Nanobody substitutions against a bacterial A/B barrel protein

The surface this nanobody covers is built mainly from two helical stretches and a loop, with hydrophobic side chains lying among lysines and glutamates. It belongs to a bacterial stress-response A/B barrel domain-containing protein.

Target sequence: MIKHIVMWTFKEGVGEAEKLEMKRQLEALKGVAPTLIDIEVGLDVLGSEQSKDIVLYSEFASMDDLKAYANHPAHLKVGAFIKPLVCERHAVDYEV

Starting nanobody: QVQLVETGGGLVQPGGSLRLSCAASGFTLDPYMAGWARQVPGKGLEWVSRIFLGDLKFYQDSVKGRFTISRDNAKSTVYLQMNSLKPEDTAVYYCAKEIDEGEVSKTLWGQGTQVTVSS

Modelled complex:
Amino acid sequence: MIKHIVMWTFKEGVGEAEKLEMKRQLEALKGVAPTLIDIEVGLDVLGSEQSKDIVLYSEFASMDDLKAYANHPAHLKVGAFIKPLVCERHAVDYEV
Amino acid sequence: QVQLVETGGGLVQPGGSLRLSCAASGFTLDPYMAGWARQVPGKGLEWVSRIFLGDLKFYQDSVKGRFTISRDNAKSTVYLQMNSLKPEDTAVYYCAKEIDEGEVSKTLWGQGTQVTVSS
């Protein structure tokens, strides 16, 4: 099983409504992208200097399944919404 | 490089309407996001409205229900219809377009248009 973890930082002036829509669109991929086993999106609550702003947790059966998800049209559409909102993206992909 | 040009500003009485337009001065690709920000005297720059691919729209609470953002992709033009204008809407309004530059996007800004709401 592959765990796909992504963290982003928002650009200045991104409003709460846009942040909640990003969460909604990402989580709506469950049941739409066939290789996506599970997904959770969380907005940071601590807000420290070391904090990032929003995190994606997701699960896949294999790296091939993750690649299929990454190239799925629904995921690409969500990516187009996210791109103007964020200024940093960091990811960790690990096997369990 | 491409420059954005705003038009449609001016002087208007409270309760009046204006329509702002934002067009590119050259060839552009469709932006991921387009929007309007304003510089109110004595305050910093603030977002007023944004429109994303698929016509998903967001508004600052103080303008919701009074302002409408729209776009015409064939003309590469973004509009802000401003109704029921109030003196507090007095500002320089800037158009912005977010375009693709690889890992991140780039914001293109216009030079601004003055909107003055006064009796």

All structures and binding effects described here are computed, and none is measured. Residues are numbered sequentially along each chain, not by an antibody scheme. Each variant is made from and compared with the running best, initially the starting nanobody.

1. In the binder's CDR1, Tyr32 rests against target Ala80, Lys83 and Pro84. Is binding preserved, improved or reduced following Y32W?

Prediction: Preserved. Tryptophan touches only target Lys83, so its larger ring appears to add no useful packing. Tyr32 stays.

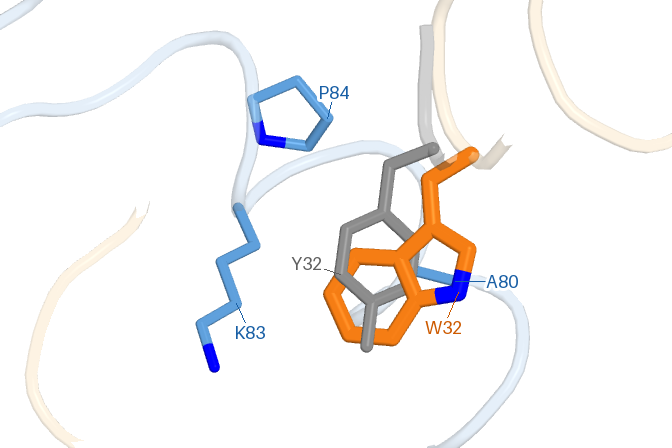
Y32W is shown with the old side chain in gray, the new one in orange, and target Ala80, Lys83 and Pro84 in blue. Throughout, dashed lines are the polar contacts of just the one model drawn; the text goes by what most predictions agree on, which may be fewer bonds.

2. Arg50 in CDR2 forms a salt bridge with target Glu18 and a hydrogen bond to the backbone of target Gly13. Suppose R50G is introduced. What happens to binding?

Prediction: It probably weakens sharply. The variant has no reliable bound model, plausibly because glycine lacks a side chain to make either interaction. Arg50 stays.

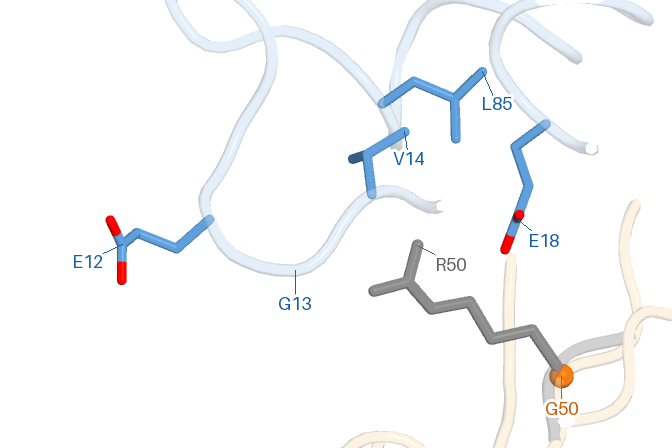
R50G is laid onto the earlier design's pose, near target Gly13, Val14 and Glu18.

3. Thr28 in CDR1 makes no consistent contact with the target. If you try T28P, what outcome do you anticipate?

Prediction: Essentially no change. Proline does not engage the target either, and the loop seems to tolerate its rigidity. The substitution is not kept.

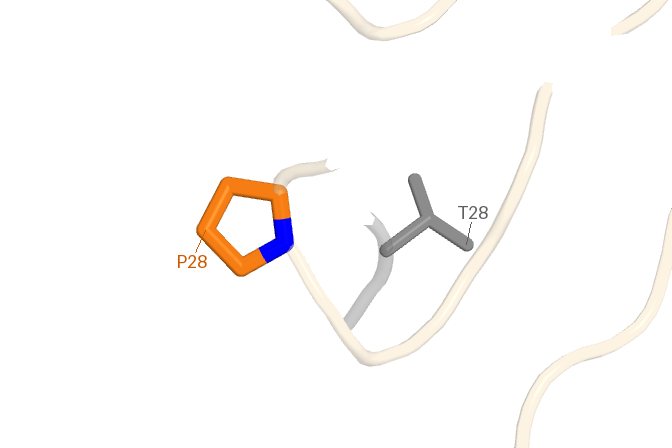
T28P is shown with the old binder laid onto the new pose and no target residue near enough to draw.

4. Asp100 in CDR3 forms a salt bridge with target Lys83. Can the D100N variant out-bind the running best?

Prediction: No, it ties. Neutral asparagine hydrogen-bonds to the same lysine, suggesting that the negative charge is dispensable here. Asp100 stays.

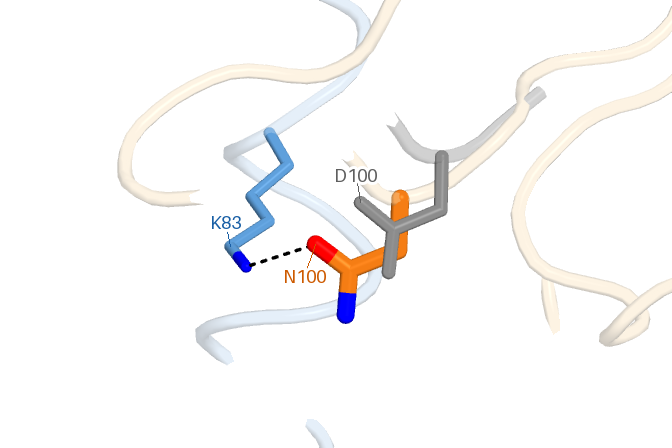
D100N is shown beside target Lys83.

5. Phe52 in CDR2 lies against target Glu18, Phe81, Pro84 and Leu85. Does F52Y preserve, improve or reduce binding?

Prediction: Binding improves. Tyrosine keeps the ring's packing and adds a hydrogen bond to target Glu18, a likely source of the gain. This variant becomes the running best.

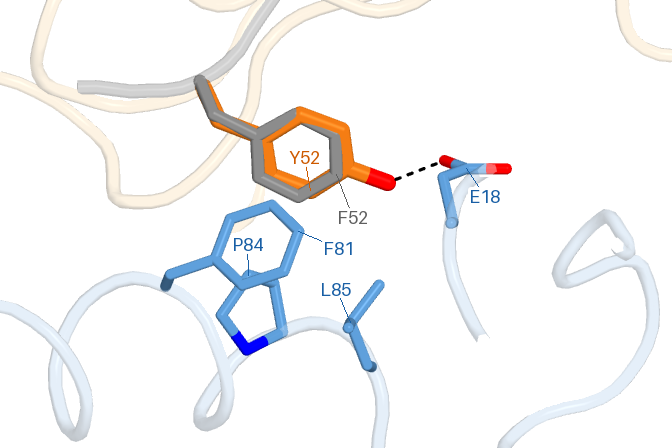
F52Y is shown among target Glu18, Phe81, Pro84 and Leu85.

6. Phe58 in CDR2 covers target Ala17, Glu18, Glu21 and Phe81. Suppose the binder receives F58E. How does binding respond?

Prediction: It likely falls steeply, and no dependable complex emerges. Glutamate removes the aromatic surface and would bring a negative charge close to the target's glutamates, both plausible penalties. Phe58 stays.

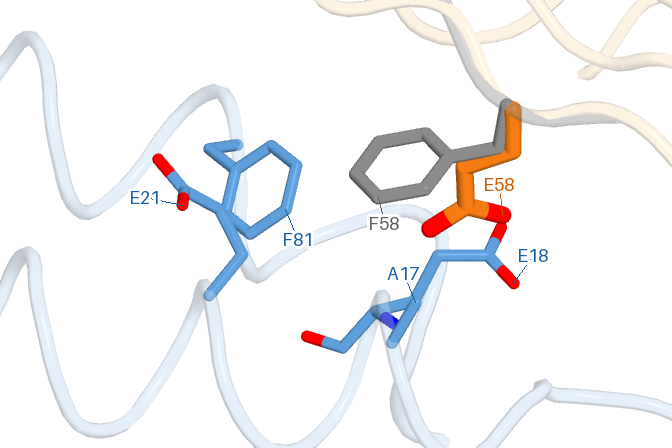
F58E is laid onto the earlier design's pose, with target Ala17, Glu18, Glu21 and Phe81.

7. Binder Arg50 links to target Gly13 and Glu18. What do you expect from R50M?

Prediction: A large decline, with the binder's placement left uncertain. Methionine is long but uncharged and fares badly, as glycine does, which suggests that this site needs a positive hydrogen-bond donor. The substitution is dropped.

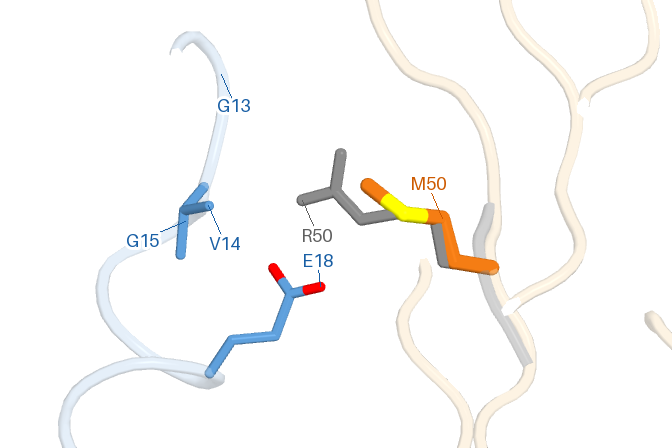
R50M is laid onto the earlier design's pose, near target Gly13, Val14, Gly15 and Glu18.

8. Binder Phe58 contacts target Ala17, Glu18, Glu21 and Phe81, while Ser105 in CDR3 hydrogen-bonds to target Lys11 and touches Lys83. Can a variant with F58Y and S105T out-bind the running best?

Prediction: No, it falls short. Thr105 keeps serine's contacts, but Tyr58 loses those with target Glu21 and Phe81. The added hydroxyl may displace the ring, although neither substitution is tested alone. Neither is kept.

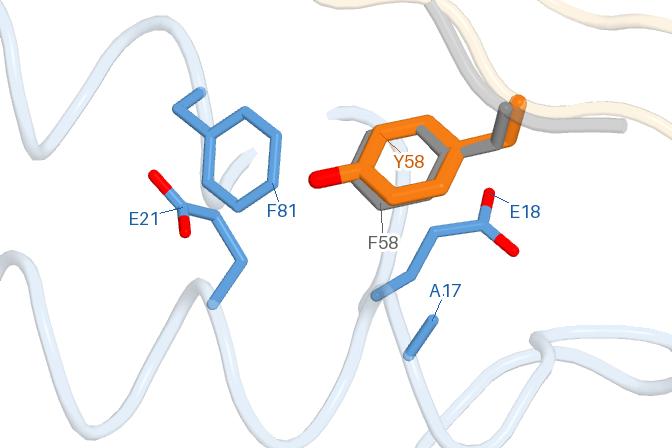
F58Y is shown with target Ala17, Glu18, Glu21 and Phe81.

9. Glu98 in CDR3 forms a salt bridge with target Lys11 and sits against target Pro84. Is binding preserved, improved or reduced following E98R?

Prediction: Greatly reduced, with no trustworthy bound arrangement. Reversing the charge probably turns attraction to the lysine into repulsion, and arginine's bulk may add crowding. Glu98 stays.

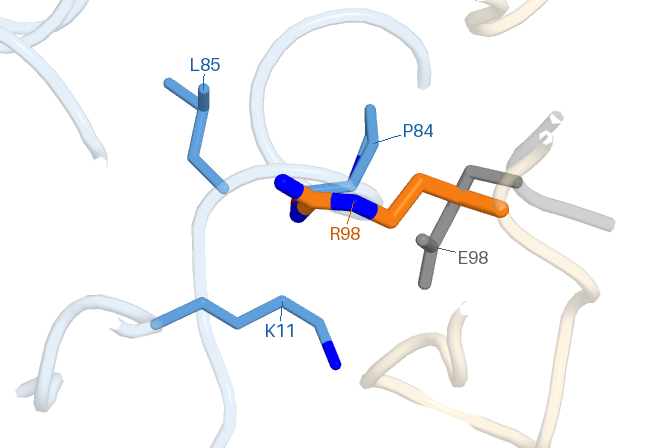
E98R is shown with target Lys11, Pro84 and Leu85.

10. Binder Asp100 pairs its charge with target Lys83. Suppose D100P is introduced. What happens to binding?

Prediction: It likely improves. Proline itself has no stable target contact. A backbone hydrogen bond to target Lys83 passes from binder Gly102 to Glu103, and binder Ser105 loses its bond to target Lys11. These contacts do not explain the gain, though proline may stiffen CDR3 in a useful shape. This variant becomes the running best.

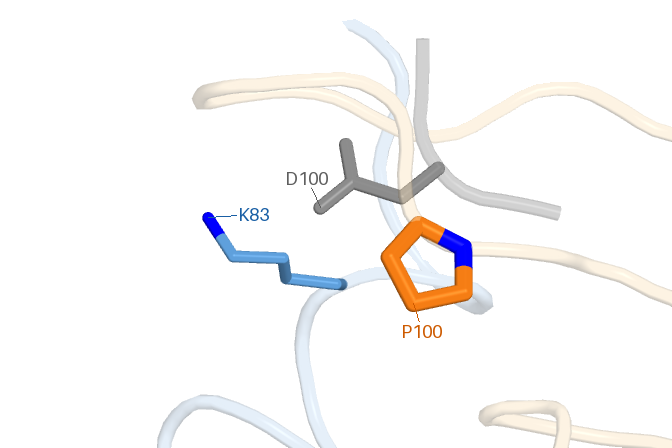
D100P is shown with target Lys83.

11. Glu103 in CDR3 now hydrogen-bonds through its backbone to target Lys83. If you try E103D, what do you anticipate?

Prediction: Essentially no change. Aspartate keeps the bond, presumably because a backbone interaction depends little on side-chain length. Glu103 stays.

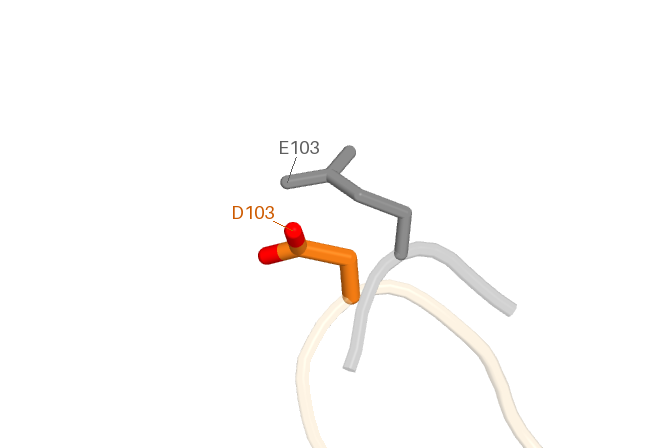
E103D is shown with no target residue near enough to draw.

12. Binder Tyr52 hydrogen-bonds to target Glu18 and lies against it, Phe81, Pro84 and Leu85, while the backbone of binder Glu103 bonds to target Lys83. Can a variant with Y52F and E103D out-bind the running best?

Prediction: No, it ties. Asp103 keeps its backbone bond, and Phe52 keeps the hydrophobic contacts but loses target Glu18. Given variant 5, the contacts leave this tie unexplained; tyrosine's advantage may depend on the surrounding sequence. Neither substitution is kept.

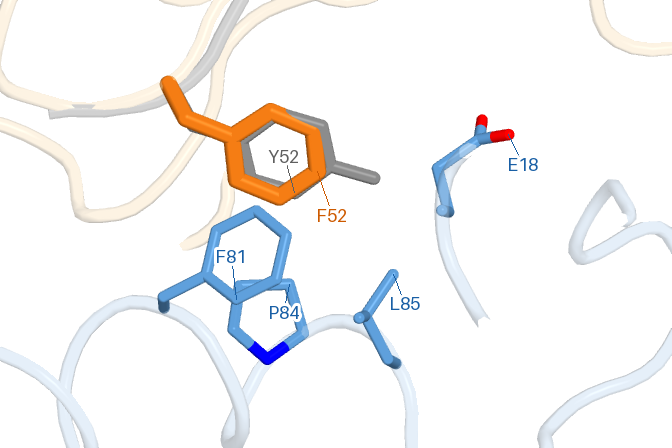
Y52F is shown among target Glu18, Phe81, Pro84 and Leu85.

13. The ring of binder Phe58 spans target Ala17, Glu18, Glu21 and Phe81. Does F58L preserve, improve or reduce binding?

Prediction: Binding is greatly reduced, and the binder cannot be placed with confidence. Leucine is also hydrophobic, so the site appears to need the breadth and flatness of the phenyl ring. Phe58 stays.

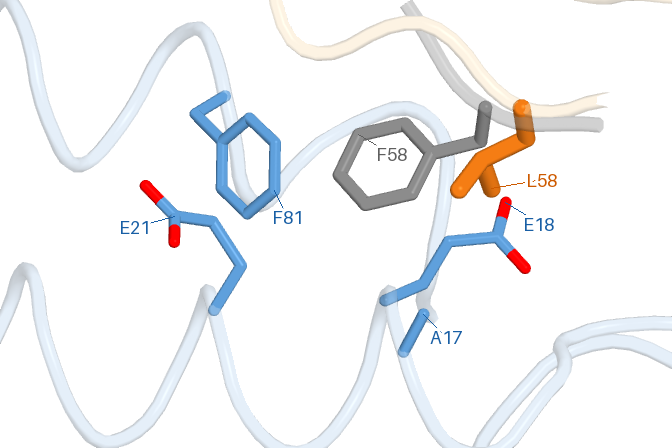
F58L is shown with target Ala17, Glu18, Glu21 and Phe81.

14. Binder Tyr32 touches target Ala80, Lys83 and Pro84, and binder Arg50 bonds to target Gly13 and Glu18. Suppose Y32L and R50K are introduced together. How does binding respond?

Prediction: It likely improves. Leu32 keeps tyrosine's partners, while Lys50 keeps arginine's hydrogen bond and salt bridge and also nestles against target Glu18. In CDR3, the backbone bond to target Lys83 returns from Glu103 to Gly102, and Ser105 regains target Lys11. A closer fit may be responsible, but the credit cannot be divided between the substitutions. Both enter the running best.

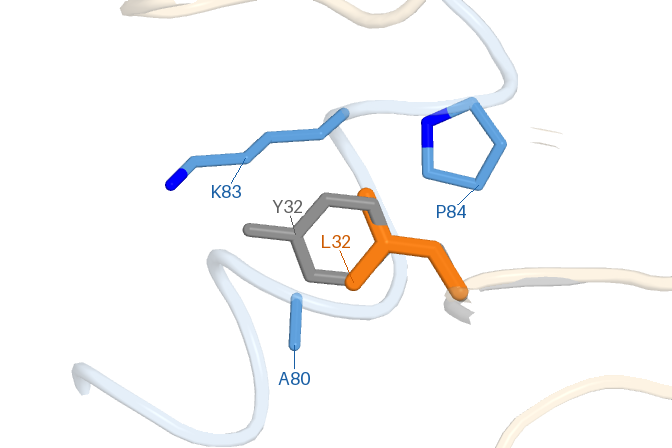
Y32L is shown with target Ala80, Lys83 and Pro84.

15. Binder Tyr52 engages target Glu18, Phe81, Pro84 and Leu85, and binder Ser105 now hydrogen-bonds to target Lys11 and the Lys83 backbone. What do you expect from Y52R with S105T?

Prediction: A large decline, with no convincing complex. Replacing a ring with a charged chain on a largely hydrophobic patch is the likelier cause, though threonine may contribute. Both substitutions are dropped.

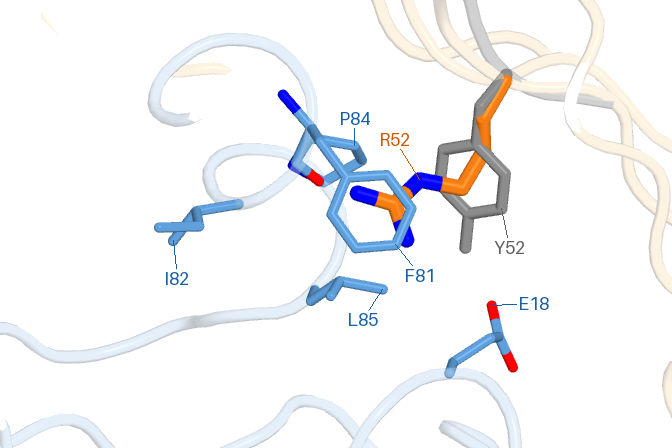
Y52R is laid onto the earlier design's pose, among target Glu18, Phe81, Ile82, Pro84 and Leu85.

16. Binder Lys50 and Tyr52 both bond to and press against target Glu18, with the lysine also reaching target Gly13 and the tyrosine covering the hydrophobic patch. Can a variant with K50R and Y52F out-bind the running best?

Prediction: No, it falls short. Arg50 keeps the polar bonds but loses the packing against target Glu18, and Phe52 keeps its packing but loses the hydrogen bond. A looser hold on that glutamate may outweigh a new bond between the backbones of binder Ser105 and target Lys83. Lys50 and Tyr52 stay.

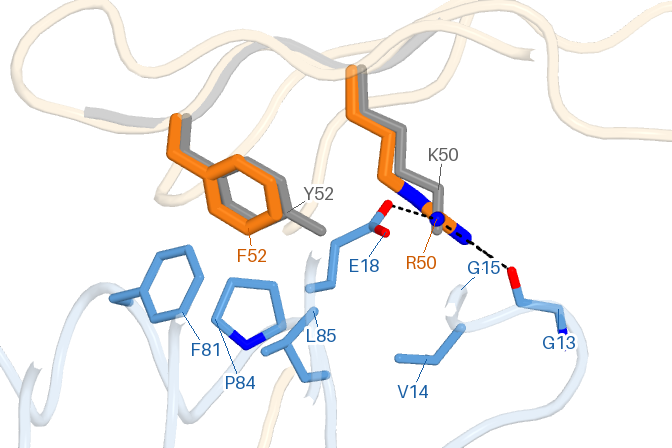
K50R and Y52F are shown with target residues including Gly13, Glu18, Phe81 and Pro84.

17. Binder Lys50 holds target Gly13 and Glu18, while binder Ser105 bonds to target Lys11 and Lys83. Is binding preserved, improved or reduced following K50R with S105A?

Prediction: Reduced. Arg50 again lacks lysine's packing against target Glu18. Ala105 touches target Pro84 and bonds to Lys11 and Lys83 through its backbone, but serine's side-chain bonds are gone. Because variant 16 also carries K50R, lysine may be the better fit, although the lost hydroxyl could matter too. Neither substitution is kept.

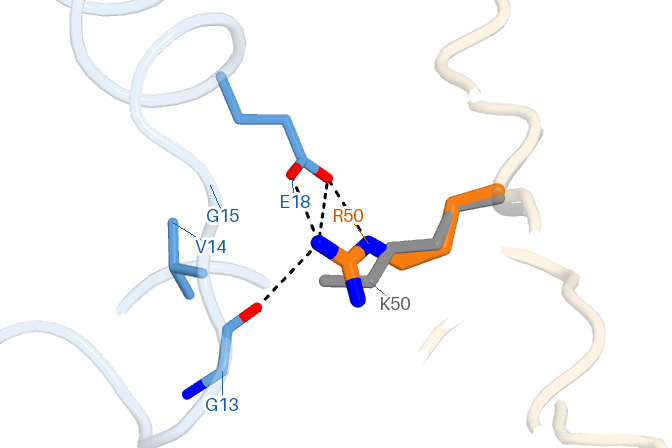
K50R is shown near target Gly13, Val14, Gly15 and Glu18.

18. Binder Glu103 now only grazes target Lys83 and Arg89. Suppose E103D is introduced in this setting. What happens to binding?

Prediction: Probably little change at all. Aspartate just brushes target Lys83, consistent with a peripheral position where either acidic side chain serves. Glu103 stays.

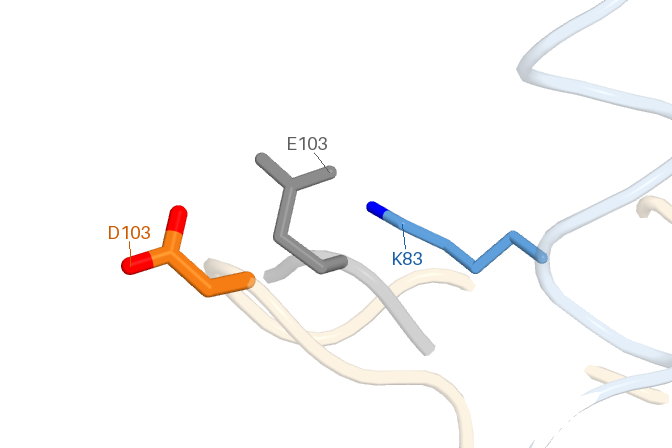
E103D is shown near target Lys83, with the old binder laid onto the new pose.

The best design overall is variant 14, which carries Y32L, R50K, F52Y and D100P. It has a confidently modelled interface and is predicted to bind far better than the starting nanobody.

Final sequence: QVQLVETGGGLVQPGGSLRLSCAASGFTLDPLMAGWARQVPGKGLEWVSKIYLGDLKFYQDSVKGRFTISRDNAKSTVYLQMNSLKPEDTAVYYCAKEIPEGEVSKTLWGQGTQVTVSS

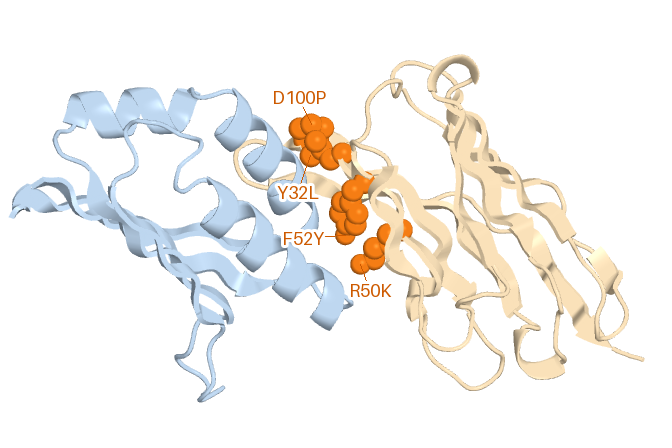
The whole final complex shows the target in pale blue, the binder in pale orange, and the side chains that differ from the start as orange spheres.

The predictions favor an interface carried by binder positions 50, 52, 58 and 98. Position 50 needs a positive hydrogen-bond donor for target Gly13 and Glu18, with lysine possibly ahead of arginine. Position 52 suits an aromatic ring over target Phe81, Pro84 and Leu85, and tyrosine's bond to target Glu18 seems to help in some settings. Position 58 prefers phenylalanine, and position 98 a glutamate facing target Lys11.

Around this core, the predictions favor proline at binder position 100, accept leucine or an aromatic residue at 32, and give no reason to replace Ser105. Binder Met33, Trp47, Leu56 and Val104 add modelled packing, but are not varied. The changes to avoid, on these predictions, are removing the charge at 50, reversing it at 98, giving up the ring at 58 and probably placing arginine at 52.